The starting design is a 125-residue nanobody against a DUF4377 domain-containing protein from Flavobacteriaceae. Every structure here is a prediction, and every verdict on binding is inferred from those structures, never measured.

Target: MKTIFFMFLSLTALMGKPTIQDSVVEATYNGYVDEMYEFTDADGSTYGFAEIEASAAQKYDLDSTDLVGKLFRVTYKMDTAVDEEDEEYDIYVIVDLKVLE

Starting nanobody: QVQLVESGGGSVQAGGSLRLSCAASGYTLKYYTIGWFRQAPGKEREGVAALDIRGGKTYYADSVKGRFTVSLDNAKNTVYLQMNSLKPEDTALYYCAALWRRNGRRLDPEYYDYWGQGTQVTVSA

A model of the two together, with the target as the first chain:
């Protein structure tokens, strides 16, 4: 059974504006599959990241076959994309990567 | 920080062809969408064509479909706009631009972060 991570922005009662924090998962890299960077965590949940930020892309080239099977700490965020019919959809974006031993 | 340089503009008669080049430096193109835009005198800048480098997907304005083709030479880090069957209304200053993000409209100039200086295309009747 597939598990989908769902996140609502929670507005907290602070004197400042709410801050959307990046999310973190530890997961094994499966490769670039169906236009996504695919990872699987220890519970078997699959994460598909449509995009990668420049800073993370400079640390690791996820097109390298040498990285498949390695465990990463993946820092990511939700963002919105638009298709050619001007329809909005949610994507997840890799913000940072760190290979773990 | 990508830098873009257009070339290949010039003058041709209607029905002719030109190929524009958008050479990139400073970073590899694979994470970008490259867009071609044009601006005729007295008109707003408009989207012409775009190439999502990683996905290979192309986008064209209705006015150029079937006449213009966008392509990539990955070894030269260069995107081309092949313009066939040129018409006087294609006369404009042509720009290439780069967009890292996937969100936003591919032919909307407001979504693009980096711009070249432009190359002139003139099509005489």
């Amino acid at each position: 059974m597939k598990t989908i991570f769902f996140m609502f922005l929670s507005l907290t009662a602070l004197m400042g504006k709410p801050t959307i924090q990046d999310s973190v998962v530890e997961a094994t890299y499966n490769g670039y599959v169906d236009e996504m960077y695919e990872f699987t965590d220890a519970d078997g949940s699959t994460y598909g990241f449509a995009e990668i930020e420049a800073s993370a892309a400079q640390k690791y080239d996820l097109d390298s076959t040498d990285l498949v099977g390695k465990l990463f700490r993946v820092t990511y965020k939700m963002d919105t994309a638009v298709d050619e019919e001007d329809e909005e959809y949610d994507i997840y974006v890799i913000v940072d990567l760190k290979v773990l031993e | 920080q990508v830098q873009l340089v257009e070339s290949g503009g010039g003058s041709v008669q209607a029905g002719g062809s030109l190929r524009l080049s958008c050479a990139a430096s400073g970073y590899t193109l694979k994470y970008y969408t490259i867009g071609w835009f044009r601006q005729a005198p007295g008109k707003e800048r408009e989207g012409v064509a775009a190439l999502d480098i990683r996905g290979g997907k192309t986008y064209y304005a209705d006015s150029v479909k079937g006449r213009f083709t966008v392509s990539l030479d990955n070894a030269k880090n260069t995107v081309y706009l092949q313009m066939n069957s040129l018409k006087p209304e294609d006369t404009a200053l042509y720009y290439c631009a780069a967009l890292w993000r996937r969100n936003g409209r591919r032919l909307d100039p407001e979504y693009y972060d980096y711009w070249g200086q432009g190359t002139q295309v003139t099509v005489s009747a």

Numbering is sequential along each chain, with no antibody scheme. In the nanobody's CDR1, Y27 rests on target Q58, Y31 packs against target I52 and A57, and K30 forms salt bridges with target D61 and D63. In CDR2, R54 pairs with target D63 and hydrogen-bonds to target Y32 and Y37, while K57 and Y59 meet target E84. In CDR3, W100 lies across target E53, A54 and A57, R102 touches target E51, N103 sits against target T80 and A81, and R105 pairs with target D86.

Each design below makes substitutions in the parent, the best nanobody so far.

## Design 1: N103L

N103L scores about level with the parent. The CDR3 asparagine hydrogen-bonds to the backbone of target T80. Leucine gives this up, but keeps contact with target A81 and reaches I91, so nonpolar packing may offset the lost bond. The parent stays.

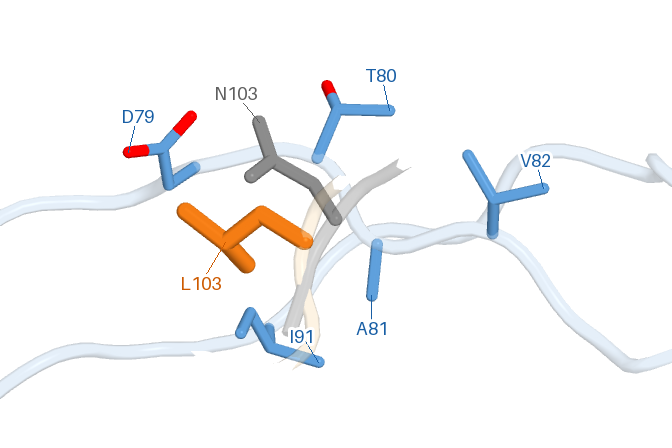
N103L near target T80, A81 and I91, with the old side chain gray, the new one orange and the target's residues blue. These views use one predicted model apiece and draw its polar contacts as dashes; the discussion ignores those that don't recur across predictions.

## Design 2: Y31E and G104A

The predicted effect of Y31E with G104A is strongly negative, and the nanobody cannot be placed reliably. Glutamate replaces a ring packed on target I52 and A57, bringing negative charge to an acidic neighborhood. Alanine enlarges a residue that only grazes target V82. The first change looks more disruptive, but the two are not separated.

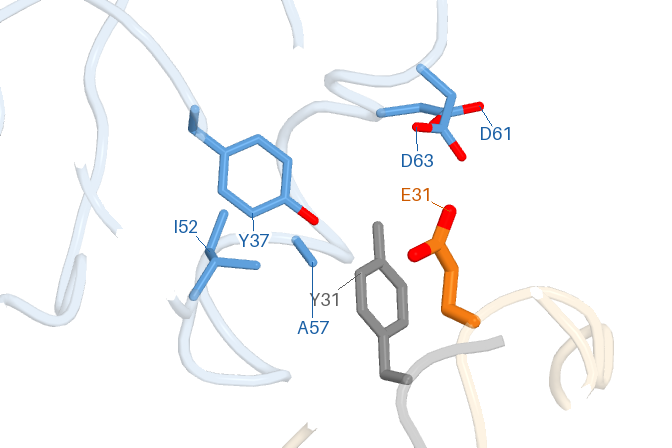
Y31E beside target I52, A57, D61 and D63.

## Design 3: K30R and R105P

K30R with R105P scores far below the parent. Arginine keeps the charge that pairs with target D61 and D63, whereas proline removes the charge facing target D86 and constrains the CDR3 backbone. No dependable pose emerges to show which matters.

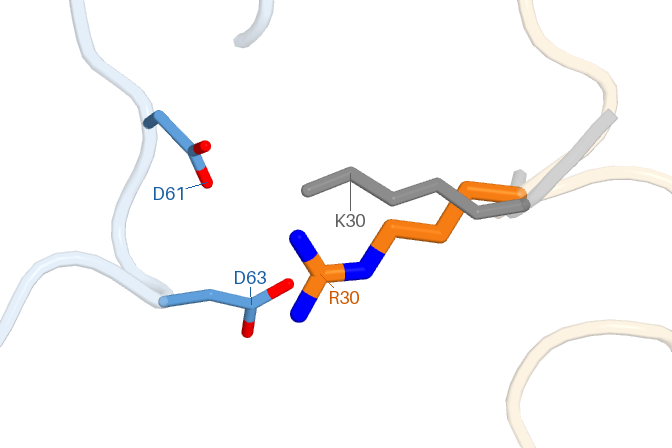
K30R laid onto the parent's pose, near target D61 and D63.

## Design 4: Y31G and N103P

Together, Y31G and N103P are expected to hurt badly, leaving the binding mode unresolved. Glycine strips away the ring covering target I52 and A57. Proline cannot reproduce the hydrogen bond to target T80 and may also bend CDR3.

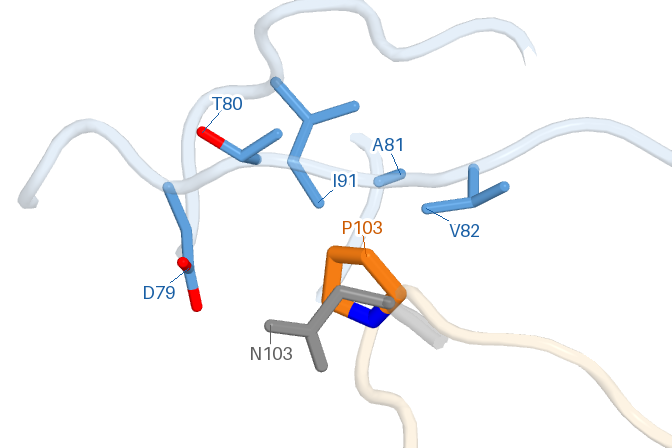
N103P overlaid on the parent's pose, beside target T80, A81 and I91.

## Design 5: R101H and R106A

R101H plus R106A scores below the parent, with an uncertain pose. These CDR3 arginines only brush target D79 and V82, respectively, so direct contacts explain little. Losing positive charge near an acidic surface is one possible cause.

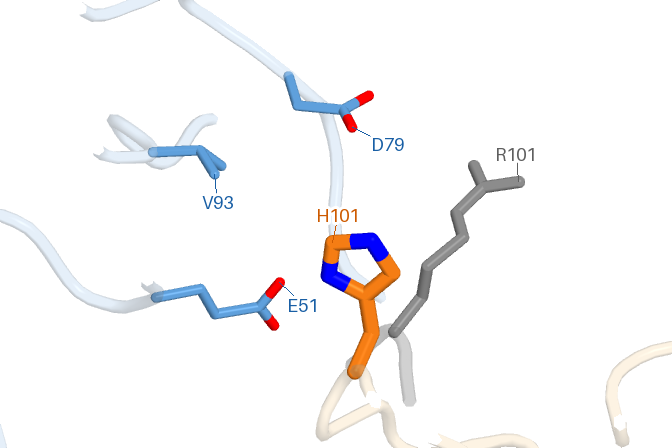
R101H near target E51, D79 and V93.

## Design 6: W100V and R101F

For W100V with R101F, the predicted effect is negative, and the complex is poorly defined. Tryptophan spans target E53, A54 and A57 and hydrogen-bonds to the backbone of target I52. Valine is much smaller and has no side-chain donor, while phenylalanine removes a positive charge near target D79.

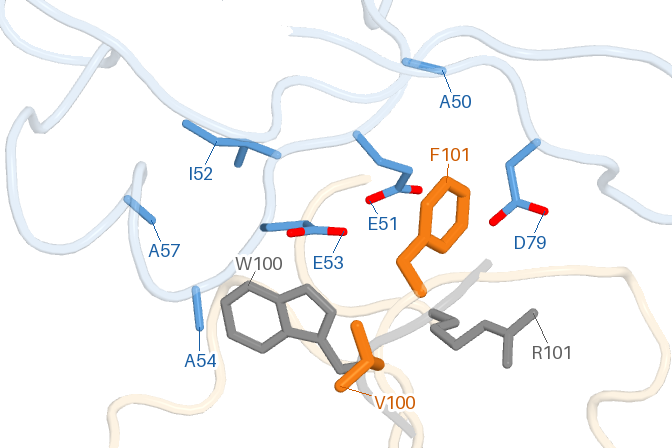
W100V and R101F laid onto the parent's pose, near target I52, E53, A54, A57 and D79.

## Design 7: Y31S and R105N

Combining Y31S and R105N is expected to hurt greatly. Serine is too short to cover target I52 and A57 as tyrosine does, and neutral asparagine cannot form a salt bridge with target D86. Either loss could explain why no convincing pose appears.

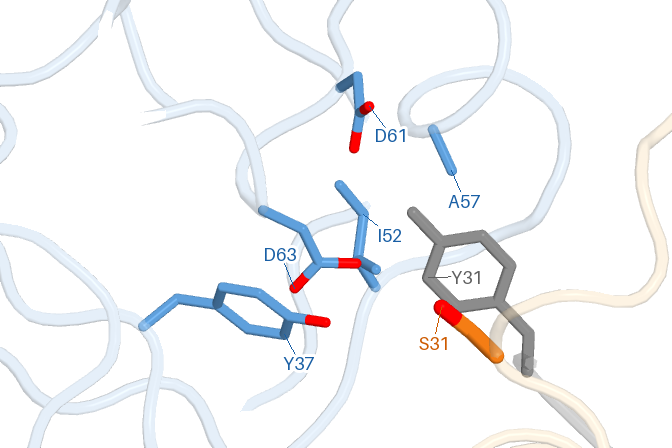
Y31S beside target Y37, I52 and A57.

## Design 8: K30R and R102G

K30R paired with R102G scores below the parent and has no reliable placement. Glycine removes a side chain resting on target E51. The drop is smaller than with K30R and R105P, suggesting that the partner substitution matters, though K30R may carry its own cost near target D61 and D63.

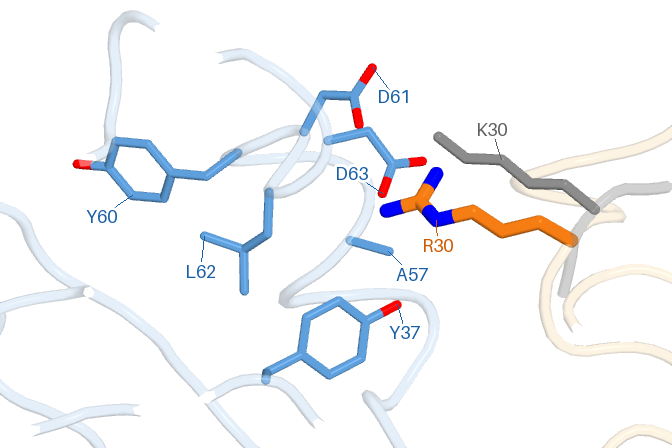
K30R overlaid on the parent's pose, near target Y37, D61 and D63.

## Design 9: Y31W and R54V

Y31W with R54V has a large negative predicted effect, and the pose is in doubt. Tryptophan keeps an aromatic ring near target I52 and A57 but needs more room. Valine can supply neither arginine's hydrogen bonds to target Y32 and Y37 nor its salt bridge to D63.

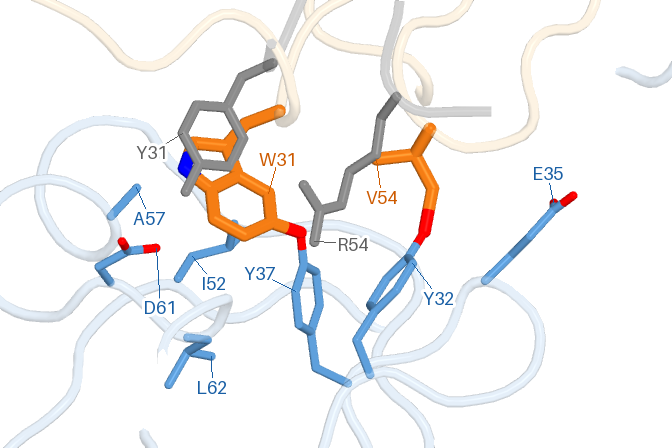
Y31W and R54V among target Y32, Y37, I52 and A57.

## Design 10: K30T and R106L

With K30T and R106L, the design scores far below the parent and lacks a trustworthy pose. Threonine cannot replace lysine's salt bridges to target D61 and D63, and leucine removes another positive charge near target V82. The loss of charge plausibly contributes.

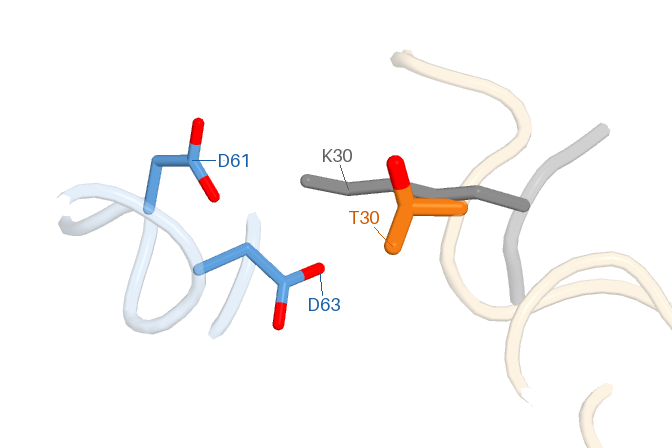
K30T near target D61 and D63.

## Design 11: W100F

W100F alone is expected to hurt severely, with no settled binding mode. Phenylalanine is still aromatic, but it offers less surface to target E53, A54 and A57 and lacks the indole NH that can bond to the backbone of target I52. Aromatic character alone appears insufficient here.

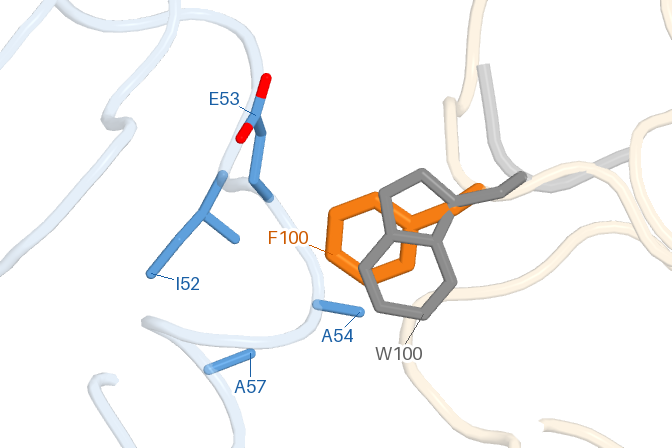
W100F against target I52, E53, A54 and A57.

## Design 12: Y27S and G104L

The predicted effect of Y27S with G104L is positive. Serine gives up tyrosine's packing on target Q58, and leucine only skims target T80 and V82. The gains appear nearby, as binder R101 hydrogen-bonds to the backbone of target T80 and binder N103 pairs backbone to backbone with target V82.

Replacing a flexible glycine may settle CDR3 against this strand, although neither substitution is tested alone. Both are carried forward in the new parent.

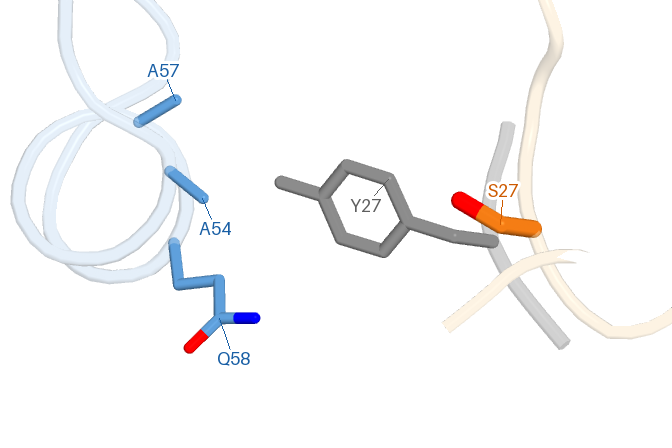
Y27S near target A54, A57 and Q58.

## Design 13: Y31L and K57R

Y31L with K57R scores far below the new parent, and its placement is unclear. Leucine keeps a nonpolar side chain near target I52 and A57 but loses the flat ring. Arginine preserves the charge of a lysine that now only grazes target E84. Suspicion falls on position 31, without proof.

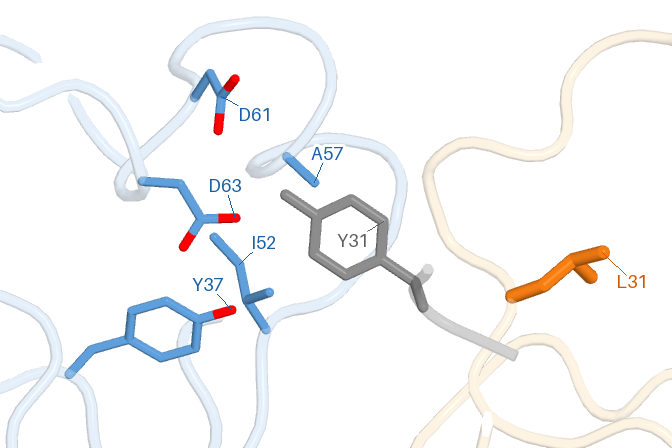
Y31L laid onto the parent's pose, beside target Y37, I52 and A57.

## Design 14: T28I and R105K

T28I together with R105K is expected to help substantially. Threonine has no stable target contact, whereas isoleucine packs on the target's helical A54 and on Q58. Lysine keeps arginine's contact with target V82 and salt bridge to D86, and also lies against E84.

Elsewhere, binder S27, N103 and the backbone of R106 gain hydrogen bonds to target Q58, Y89 and E84, respectively. Both loops seem better seated, but the credit cannot be divided. This design becomes the parent.

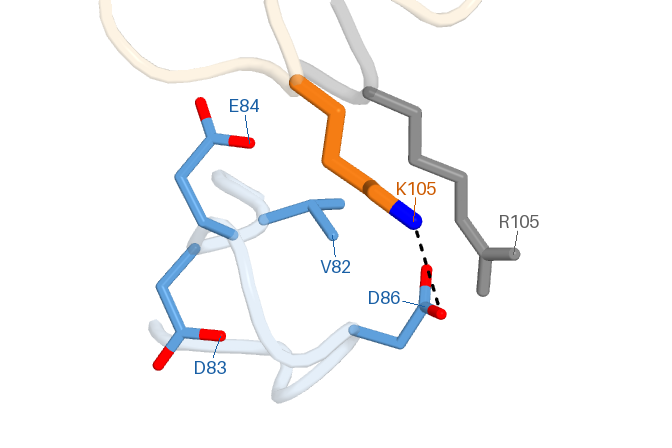
R105K beside target V82, E84 and D86.

## Design 15: R106K

R106K scores above the parent. Both residues hydrogen-bond to target E84 through their backbone, so that bond does not explain the gain. Binder Y59 picks up packing on target E84, while binder S27 and I28 lose their contacts around target A54 and Q58. The nanobody may shift a little, and those CDR1 contacts appear dispensable. K106 is carried forward.

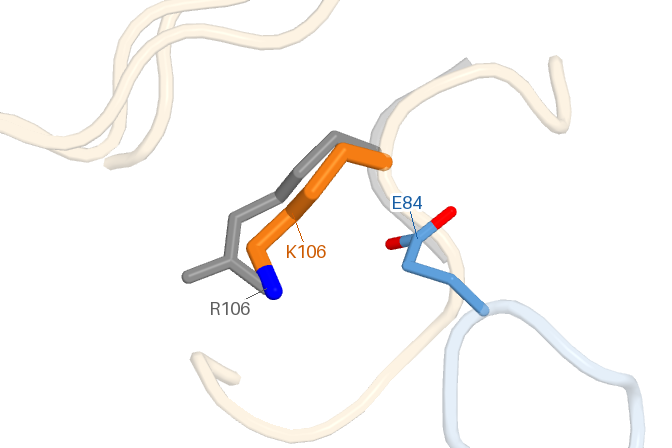
R106K next to target E84.

## Design 16: R54K and N103D

The predicted effect of R54K with N103D is negative. Lysine retains the salt bridge to target D63 and packing on target Y32, but loses arginine's hydrogen bonds to target Y32 and Y37. Binder N103 by now hydrogen-bonds to target E51 through its side chain. Aspartate keeps the backbone bonds but replaces that one with a close approach of like charges. Both changes could contribute, and the parent stays.

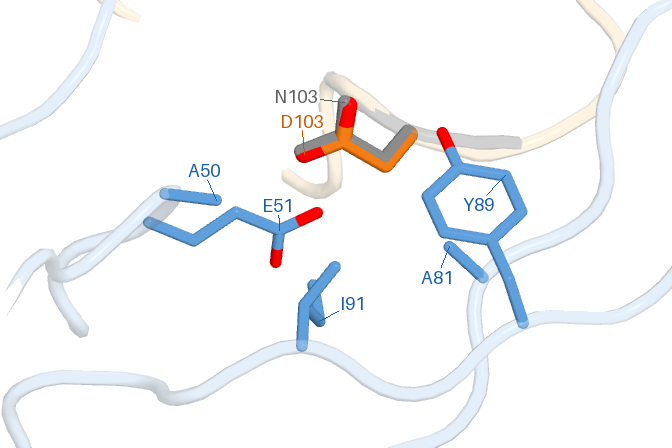
N103D near target E51, A81 and I91.

## Design 17: Y31V and K106D

Y31V plus K106D is expected to hurt considerably, and no firm pose results. Valine shortens the side chain resting on target A57. Aspartate could in principle keep the backbone bond to target E84, but its negative charge may repel that glutamate.

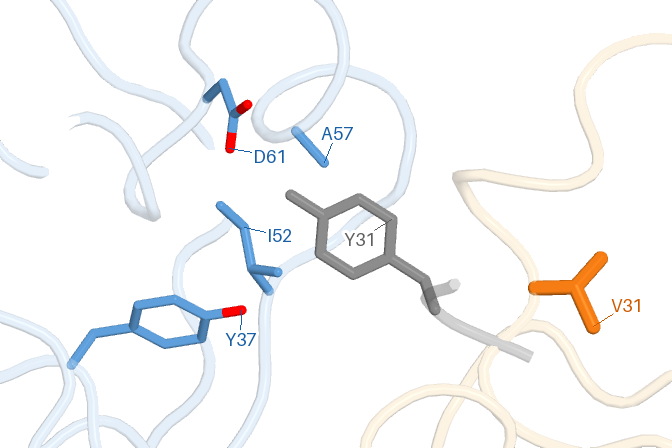
Y31V overlaid on the parent's pose, near target I52 and A57.

## Design 18: R102G

On its own, R102G scores below the parent. In this parent the arginine hydrogen-bonds to target Y32 and forms a salt bridge with target E35. Glycine loses both and only brushes target E51. Binder I28 regains contact with target A54, apparently without making up the difference.

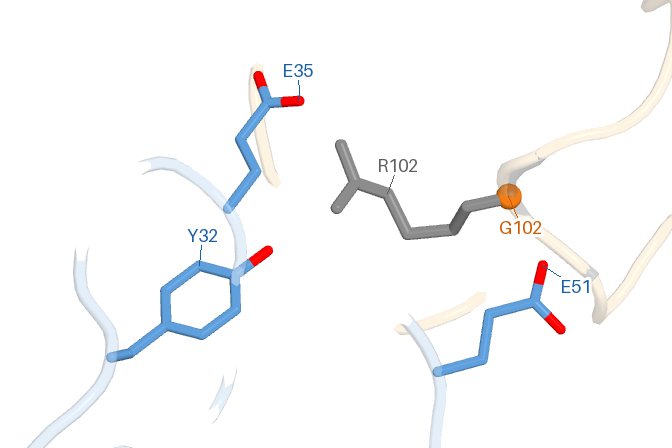
R102G near target Y32, E35 and E51.

## Design 19: R102Y

R102Y has a strongly negative predicted effect and leaves the pose uncertain. Like glycine, tyrosine cannot form the salt bridge to target E35. Its larger cost suggests that a rigid ring also fits poorly where arginine reaches toward target Y32.

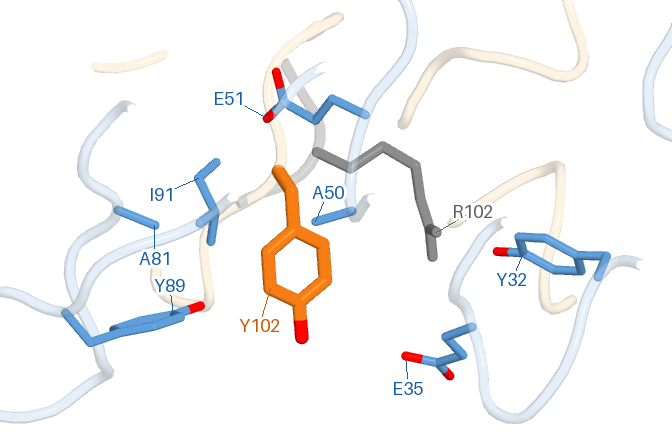
R102Y among target Y32, E35, E51 and Y89.

## What the target wants

The best nanobody overall is design 15, carrying Y27S, T28I, G104L, R105K and R106K. It scores far above the start, with a confidently predicted interface.

Final nanobody: QVQLVESGGGSVQAGGSLRLSCAASGSILKYYTIGWFRQAPGKEREGVAALDIRGGKTYYADSVKGRFTVSLDNAKNTVYLQMNSLKPEDTALYYCAALWRRNLKKLDPEYYDYWGQGTQVTVSA

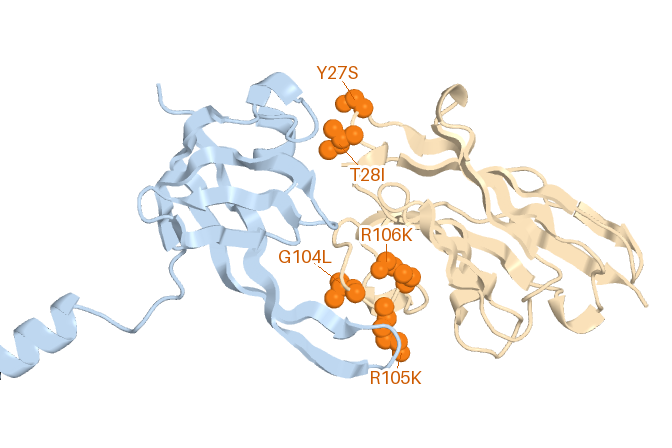
The final complex, with the target pale blue, the binder pale orange and side chains that differ from the start as orange spheres.

The predictions favor positive side chains facing the target's acidic patches: K30 at target D61 and D63, R54 at target D63 and the neighboring tyrosines, R101 at target E51 and D79, R102 at target E35, and K105 at target D86. Single substitutions support arginine at binder position 102, and lysine over arginine at 106.

They also favor W100, whose broad ring and hydrogen bond suit the target's I52 to A57 stretch. Y31 is worth keeping beside it, since every design replacing it scores far lower, though always with a second substitution. Binder position 103 tolerates leucine in the starting design, but in the final pose neutral asparagine bonds to target E51 while its backbone pairs with target V82. S27, I28 and L104 belong to favorable pairs but make little direct contact in the end.

The predictions argue against shrinking W100 or replacing R102 with glycine or tyrosine. On the less direct evidence of paired substitutions, they also disfavor removing positive charges, adding acidic residues at the interface and putting proline into CDR3.